Engineer: The target is a bacterial DJ-1/PfpI domain-containing protein.

Target sequence: MKVDVALDAADAKNFDALLLPGGVMNPDALRINEKALAFTRAFFADHKPVAAICHGPQVLISAGLVKGRSMTGYKAIQVDLANAGAKVEDRSVIVDQGLVTSRNPKDIPDFNAKMIEEFAEGKHSGQHAA

Starting minibinder: QDKNSRKIAVLFAARDLDSIKKNAKYMSKDEAKYKIDMEERDQKMVRMLDDDMIKVHGVKEDRLKIVDPQ

Folding the sequences together gives this model.
Amino acid sequence: MKVDVALDAADAKNFDALLLPGGVMNPDALRINEKALAFTRAFFADHKPVAAICHGPQVLISAGLVKGRSMTGYKAIQVDLANAGAKVEDRSVIVDQGLVTSRNPKDIPDFNAKMIEEFAEGKHSGQHAA
Amino acid sequence: QDKNSRKIAVLFAARDLDSIKKNAKYMSKDEAKYKIDMEERDQKMVRMLDDDMIKVHGVKEDRLKIVDPQ
């Protein structure tokens, strides 16, 4: 896999949107990395769209960004999202003011369609750090 | 500004498969296979997302920037 930017050199100001692609080992590594959490929080602070699929929302839990948000995620973590204060539904895609979430690879067509629409819309005032 | 100039950060902690294989001598054969299989599965997820964005939605490949904490 080609890496374009090291996180240590990355500035969220240079990006218009964030994708948290999921996996199992990937979110586990990201959610304990404070620079990754700060990078993620910066998108919410600047009202930029963020998309997260499968286990990707675990990063949002650890960053403290899910309370009060309407969202979904991988079936097994939906209770974790609810316990962290999110309004969770088991749906193919949920859009909440620039936050786009989905559950698993079967949802990719719905996820990508909504993510691209939200990314094209740009900033949403309701996309913020809690 | 048009959507083709927008940059998308794909935040992904890629594991170096060569590094996992070099460390395999310090772990059981089953443990090494598990780690390799899981990393390949995680990277496949990213490829599926990117391929759909590029091929179905016409997103320019140079807009998709992999950001890696490693």

All structures and binding changes here are computed predictions, not observations.

Does the first trial, Q43Y with L49I in the binder's second helix, leave binding intact?

Analyst: No, it impairs predicted binding. Position 43 touches target Met1 either way. Binder Leu49 lies against target Pro21, Ile53, Ile108 and Phe111, whereas isoleucine keeps only Ile108 of these and adds Leu19. Neither substitution can be blamed separately. The starting sequence remains the working design.

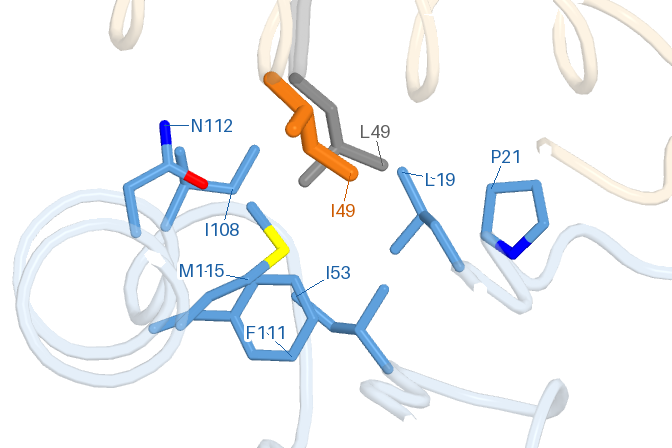
L49I near target Leu19, Pro21, Ile53 and Ile108, with the old side chain gray, the new one orange and target residues blue. Throughout, dashed lines are the polar contacts of just the one model drawn; the text counts only contacts that most of the models share.

Engineer: Is the V59I and V67K version a better binder than the working design?

Analyst: No, it is predicted to be far poorer. Loop position 59 still meets target Ile116. In the binder's second strand, Val67 rests against target Leu7, Phe15 and Phe39, but lysine only grazes Asp8 and Asn33. A charge probably suits that hydrophobic patch badly.

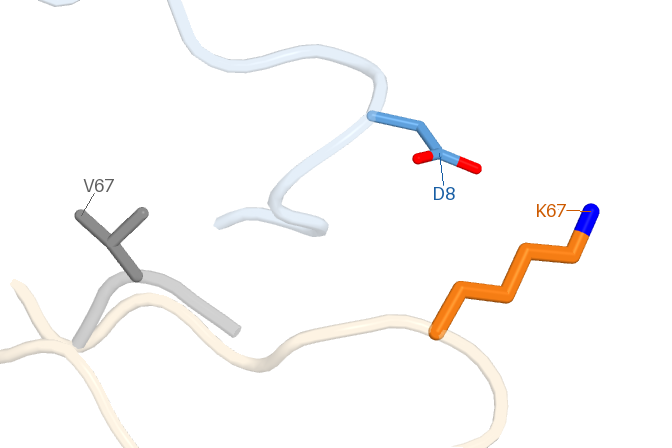
V67K near target Asp8, with the old binder laid onto the new pose.

Engineer: Do I8K and D42A leave binding unchanged?

Analyst: No, computed binding drops sharply. Position 8, in the first strand, still touches target Phe119, though now with a charged residue. Binder Asp42, in the second helix, hydrogen-bonds to the backbone of target Val24, Met25 and Asn26. Alanine cannot, and merely brushes Gly22 and Gly23. Both changes could contribute.

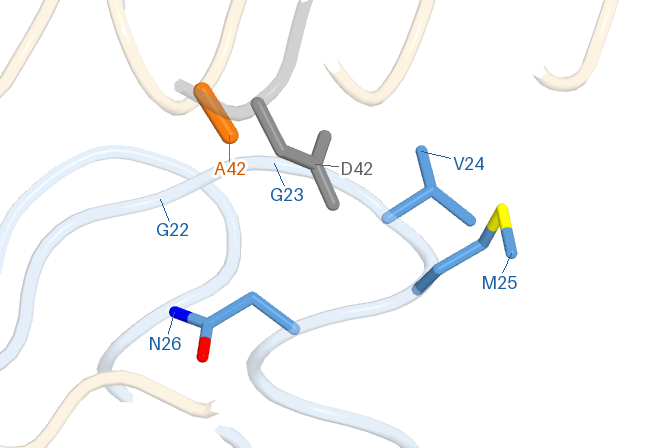
D42A beside the target stretch from Gly22 to Asn26.

Engineer: Does binding survive L49M with V59A?

Analyst: No, it is predicted to suffer badly. Methionine keeps much of leucine's hydrophobic contact but loses target Pro21 and the backbone hydrogen bond to Asn112. Alanine in the binder's loop appears too short to reach target Ile116 as valine does.

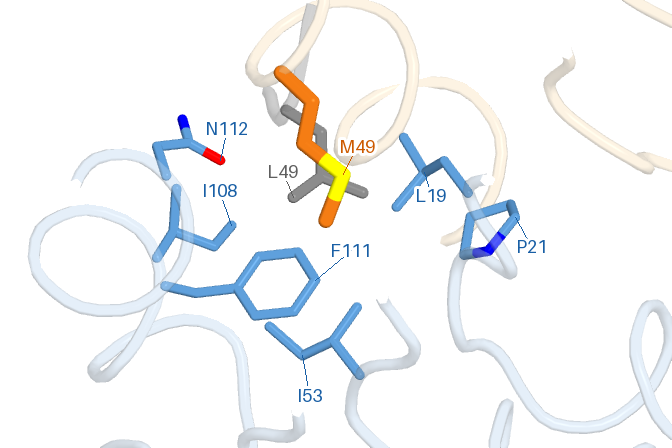
L49M among target Leu19, Pro21, Ile53, Ile108, Phe111 and Asn112.

Engineer: Do A9G and L49K make a better binder?

Analyst: No, a far poorer one in the prediction, with no reliable placement on the target, so the new contacts are unknown. Binder Ala9 touches target Phe15 and Phe39 and pairs its backbone with Ala17 and Leu19. Glycine may loosen that first strand, while lysine would bring charge into the hydrophobic site of binder Leu49.

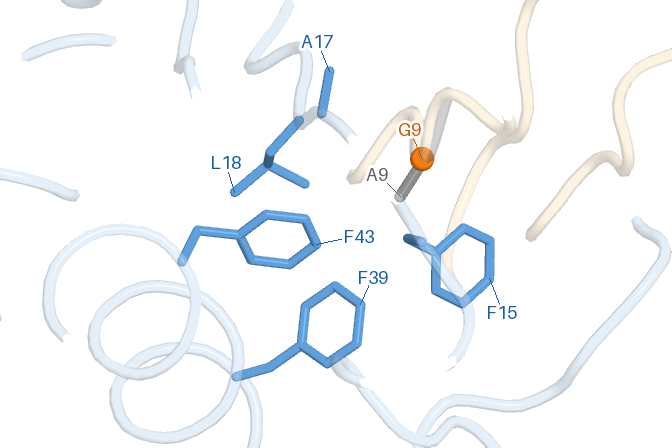
A9G near target Phe15, Ala17 and Phe39.

Engineer: Is binding unchanged with A9K and L49Y at those same positions?

Analyst: No, predicted binding falls steeply, and again the binder's placement is uncertain. Judging from the original contacts alone, lysine and tyrosine may be too large for the spaces that alanine and leucine occupy.

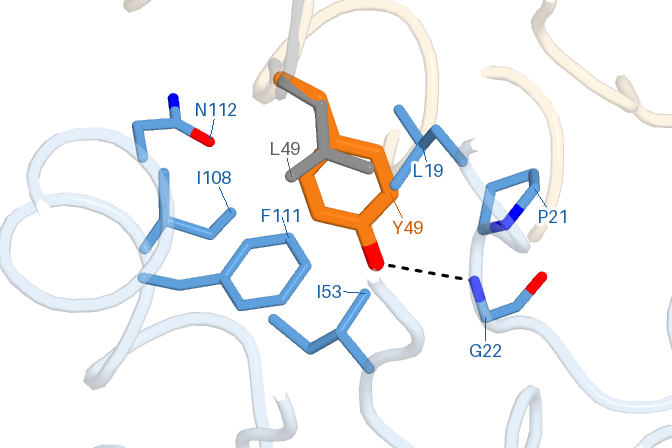
L49Y near target Pro21, Ile53, Ile108 and Phe111.

Engineer: Do M38F and I66G leave binding intact?

Analyst: No, they severely impair modelled binding, leaving no trustworthy complex to inspect. Binder Met38, in the second helix, normally touches target Met25. Binder Ile66 lies against target Val3 and pairs its backbone with Asp4 and Val5. Glycine could destabilize this second strand, but the rigid phenylalanine may also matter.

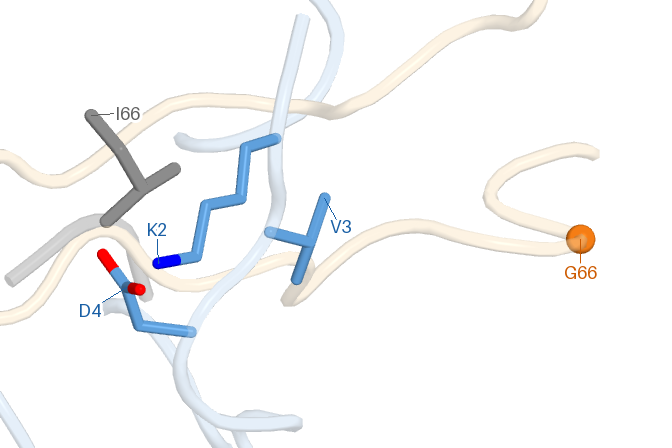
I66G near target Lys2, Val3 and Asp4, with the variant laid onto the earlier design's pose.

Engineer: Does the K7N and V67W version beat the working design?

Analyst: No, it is expected to bind far more weakly. Asparagine at loop position 7 retains lysine's contacts with target Phe15 and Asp16 and adds a hydrogen bond to the Asn14 backbone. Tryptophan leaves the target's Leu7, Phe15 and Phe39 patch for Val3 and Val5, suggesting that it cannot fit where valine sits.

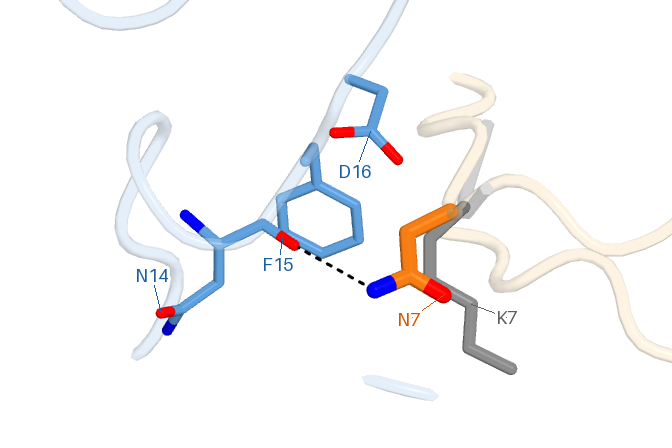
K7N beside target Asn14, Phe15 and Asp16.

Engineer: Does binding stay the same with R6Y and L11W?

Analyst: No, it goes down greatly in the prediction. At loop position 6, tyrosine trades arginine's hydrogen bond to the target Phe119 backbone for packing against Phe119 and Ala120. In the first strand, Leu11 meets target Leu20, Leu30 and Phe39, and tryptophan adds Leu18, Ala36 and Thr40. Its binder neighbours Val10 and Ala13 lose contacts, however, which may reflect crowding.

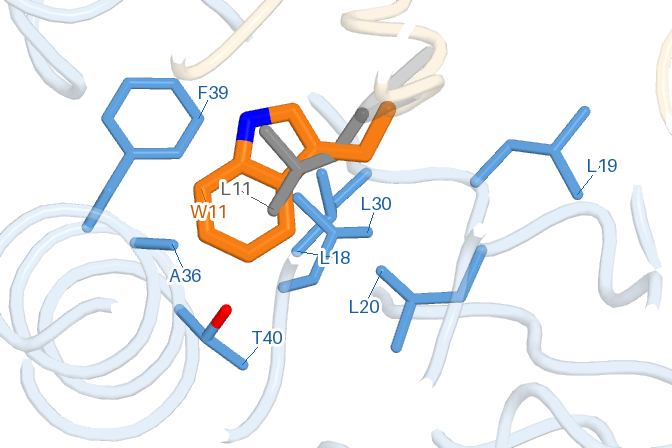
L11W among target Leu18, Leu20, Leu30, Ala36, Phe39 and Thr40.

Engineer: Is binding preserved with V10L and P69N?

Analyst: No, predicted binding weakens. In the first strand, leucine meets target Leu19 and Pro21 just as valine does. In the binder's tail, Pro69 leans on target Leu7 and Leu30, whereas polar asparagine finds no lasting partner. That loss is the more visible candidate for the decline.

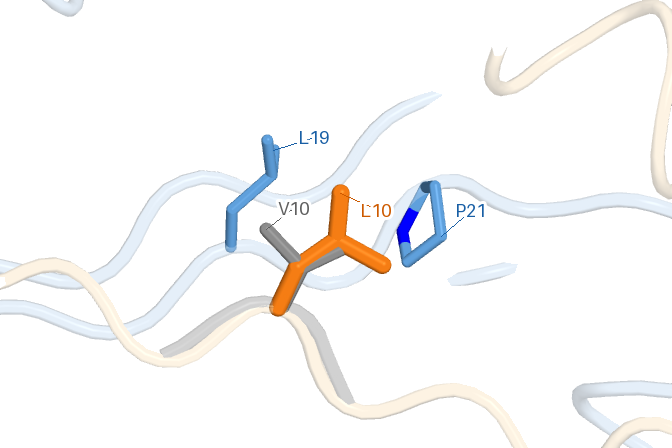
V10L against target Leu19 and Pro21.

Engineer: Is the binder better with I8M and M53I?

Analyst: No, it is computed to be much poorer. Methionine at position 8 keeps target Phe119 and adds Ala17 and Leu19, while position 53, in the second helix, keeps target Asn112 and Met115. Some contacts slip elsewhere, including binder Phe12 with target Pro21, but they do not clearly explain so large a drop.

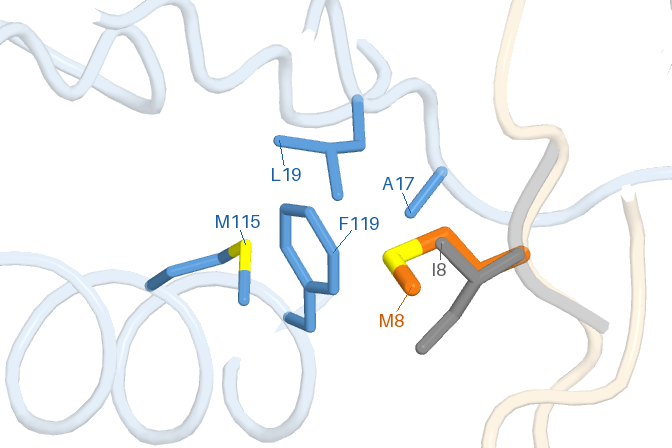
I8M among target Ala17, Leu19, Met115 and Phe119.

Engineer: Do L11D and R15I leave binding unchanged?

Analyst: No, modelled binding goes down. Aspartate preserves the backbone pairing with target Leu19 but puts a charge among Leu20, Leu30 and Phe39, which is probably costly. In the binder's first helix, Arg15 only skims target Ala29, and isoleucine settles against Met25 instead.

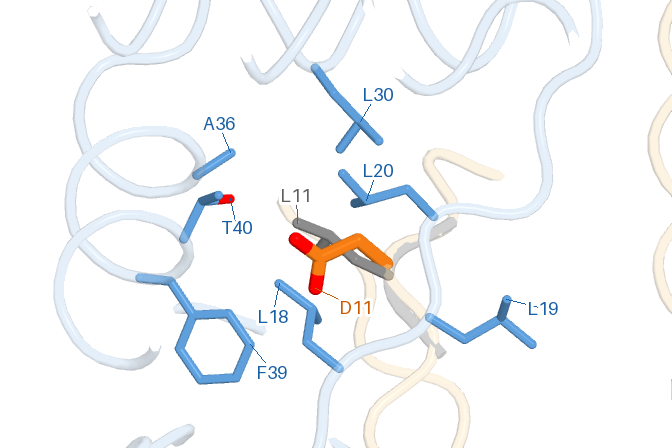
L11D among target Leu18, Leu20, Leu30 and Phe39.

Engineer: Does binding hold up with R15N and D68L?

Analyst: No, it is predicted to weaken. Asparagine gives up arginine's marginal contact. Binder Asp68, just past the second strand, touches target Val3 and pairs its backbone with Val5 and Leu7. Leucine loses these bonds and lies against Leu7, Leu30 and Asn33, so the new packing may not repay the lost pairing.

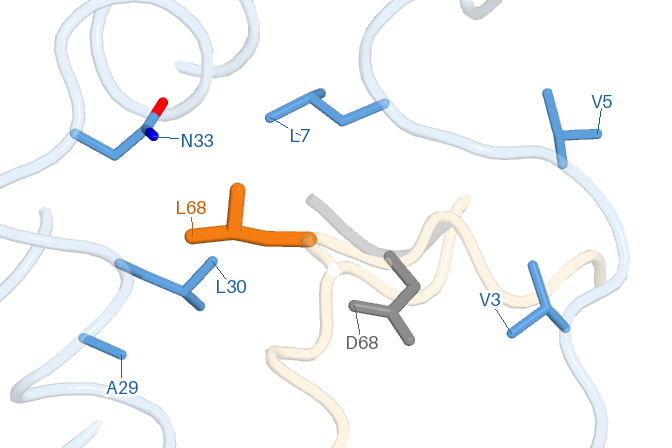
D68L near target Val3, Val5, Leu7, Leu30 and Asn33.

Engineer: Is the K3I and L49I version a better binder than the working design?

Analyst: Yes, it is predicted to be far better, and it becomes the working design. Lys3, in the binder's opening loop, has no stable partner, whereas isoleucine reaches the hydrophobic target residues Ile116 and Phe119. Binder Ile49 keeps target Pro21, Ile108 and the bond to Asn112, while losing Ile53 and Phe111. Since L49I fares worse alongside Q43Y, K3I is the likelier source of the gain, although neither appears alone.

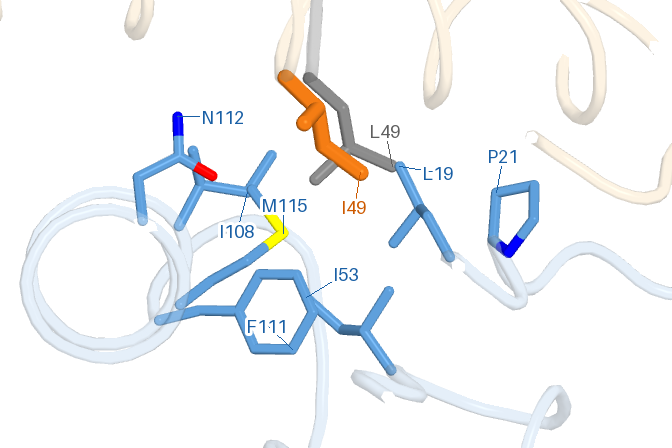
L49I among target Pro21, Ile53, Ile108, Phe111 and Asn112.

Engineer: On that design, do I3V and A14T leave binding unchanged?

Analyst: Yes, predicted binding is about the same. Valine retains target Ile116 but not Phe119, suggesting that a smaller hydrophobic residue can serve here. Loop position 14 only grazes target Met1 and Val3 with either side chain. Neither substitution is carried forward.

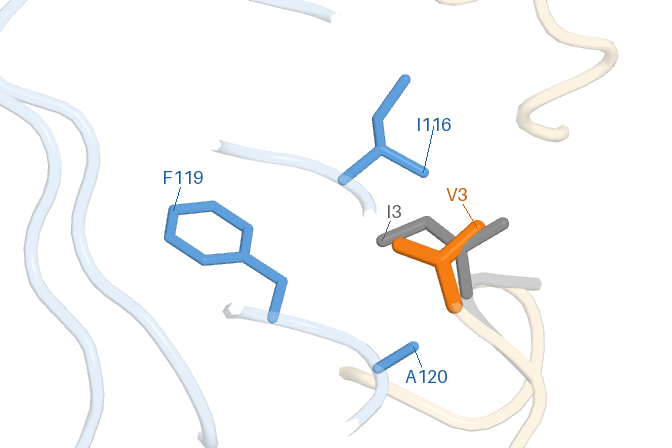
I3V near target Ile116, Phe119 and Ala120.

Engineer: Do L11M and D68M leave binding intact?

Analyst: Yes, essentially untouched in the prediction, and the working design stays as it is. Flexible, nonpolar methionine at position 11 keeps target Leu20, Leu30 and Phe39 and also touches Ala36. At position 68 it preserves the backbone pairing with target Val5 and Leu7, so that pairing may matter more than aspartate's charge.

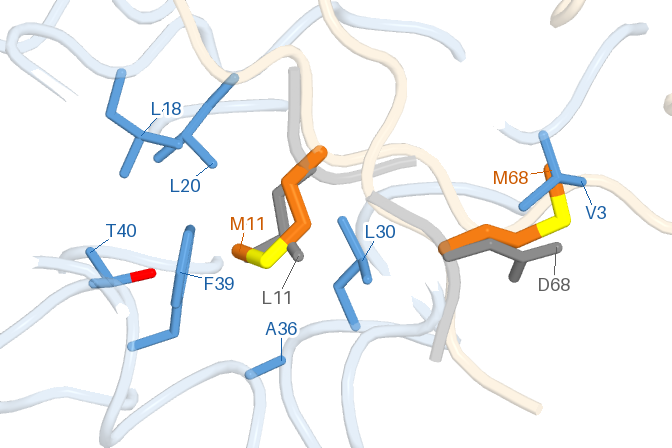
L11M and D68M with target Val3, Leu20, Leu30, Ala36 and Phe39.

Engineer: Do I8W and V59I give a better binder?

Analyst: No, a much poorer one by prediction. Tryptophan keeps target Phe119 and adds Ala17, but neighbouring binder Lys7 loses its contact with target Phe15 and its backbone pairing with Ala17. The large ring may disturb the strand. Position 59 still meets target Ile116, yet both trials containing V59I fare badly, so it cannot be assumed harmless.

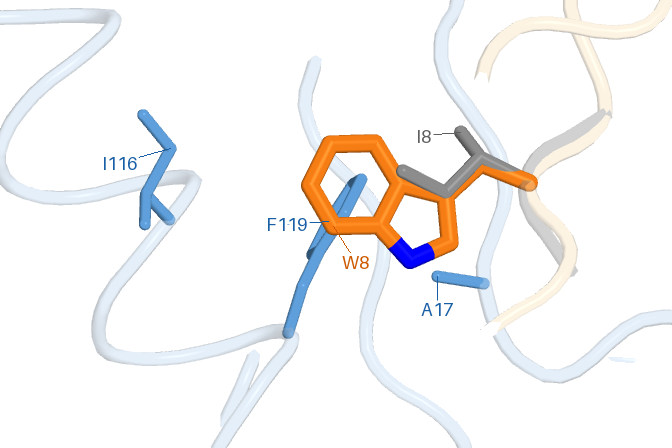
I8W near target Ala17, Ile116 and Phe119.

Engineer: Is binding unchanged with D16M and E39A?

Analyst: No, predicted binding goes up, and both substitutions join the working design. Asp16, in the binder's first helix, makes no consistent contact, whereas methionine reaches target Met25. Position 39, in the second helix, only brushes that same residue before and after. Replacing acidic side chains with nonpolar ones plausibly gives Met25 better surroundings, though their shares cannot be separated.

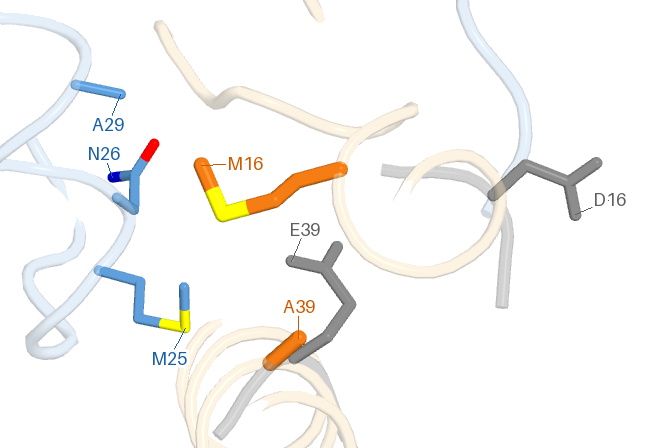
D16M and E39A near target Met25, Asn26 and Ala29, with the old binder laid onto the new pose.

Engineer: Which design is best overall?

Analyst: The one carrying K3I, D16M, E39A and L49I, which is predicted to bind far better than the start.

Its sequence: QDINSRKIAVLFAARMLDSIKKNAKYMSKDEAKYKIDMAERDQKMVRMIDDDMIKVHGVKEDRLKIVDPQ

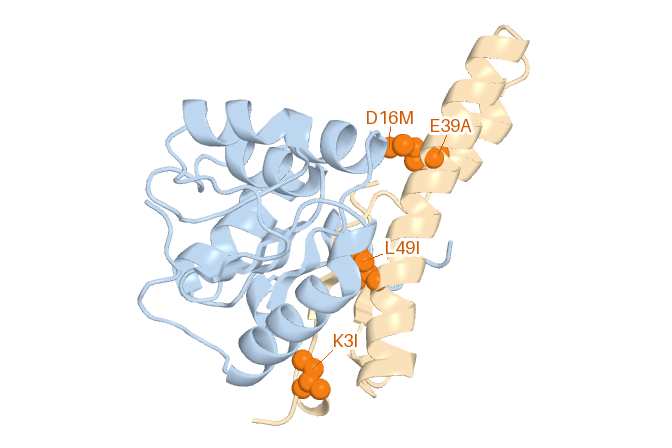
The whole final complex, with the target pale blue, the binder pale orange and side chains that differ from the start as orange spheres.

Engineer: What does this target want from a binder?

Analyst: The predictions favor backbone pairing supported by hydrophobic side chains of modest size. Binder positions 7, 9 and 11 pair with target Asp16, Ala17 and Leu19, and positions 66 and 68 with target Asp4, Val5 and Leu7. Along these stretches, the favored designs have isoleucine at 8 and 66, alanine at 9, valine at 10 and 67, leucine or methionine at 11, and proline at 69.

In the binder's second helix, they keep Asp42 to hydrogen-bond with the target backbone from Val24 to Asn26, and an aliphatic residue at 49 facing target Pro21 and Ile108. They also cover target Ile116 with binder Met53, Val59 and isoleucine or valine at 3, and give target Met25 nonpolar neighbours such as binder Met16 and Met38.

The predictions argue against charge in the hydrophobic sites, glycine in the strands, tryptophan at 8, 11 or 67, and trading hydrogen bonds for extra packing. Because the substitutions come in pairs, each single-position preference remains an inference.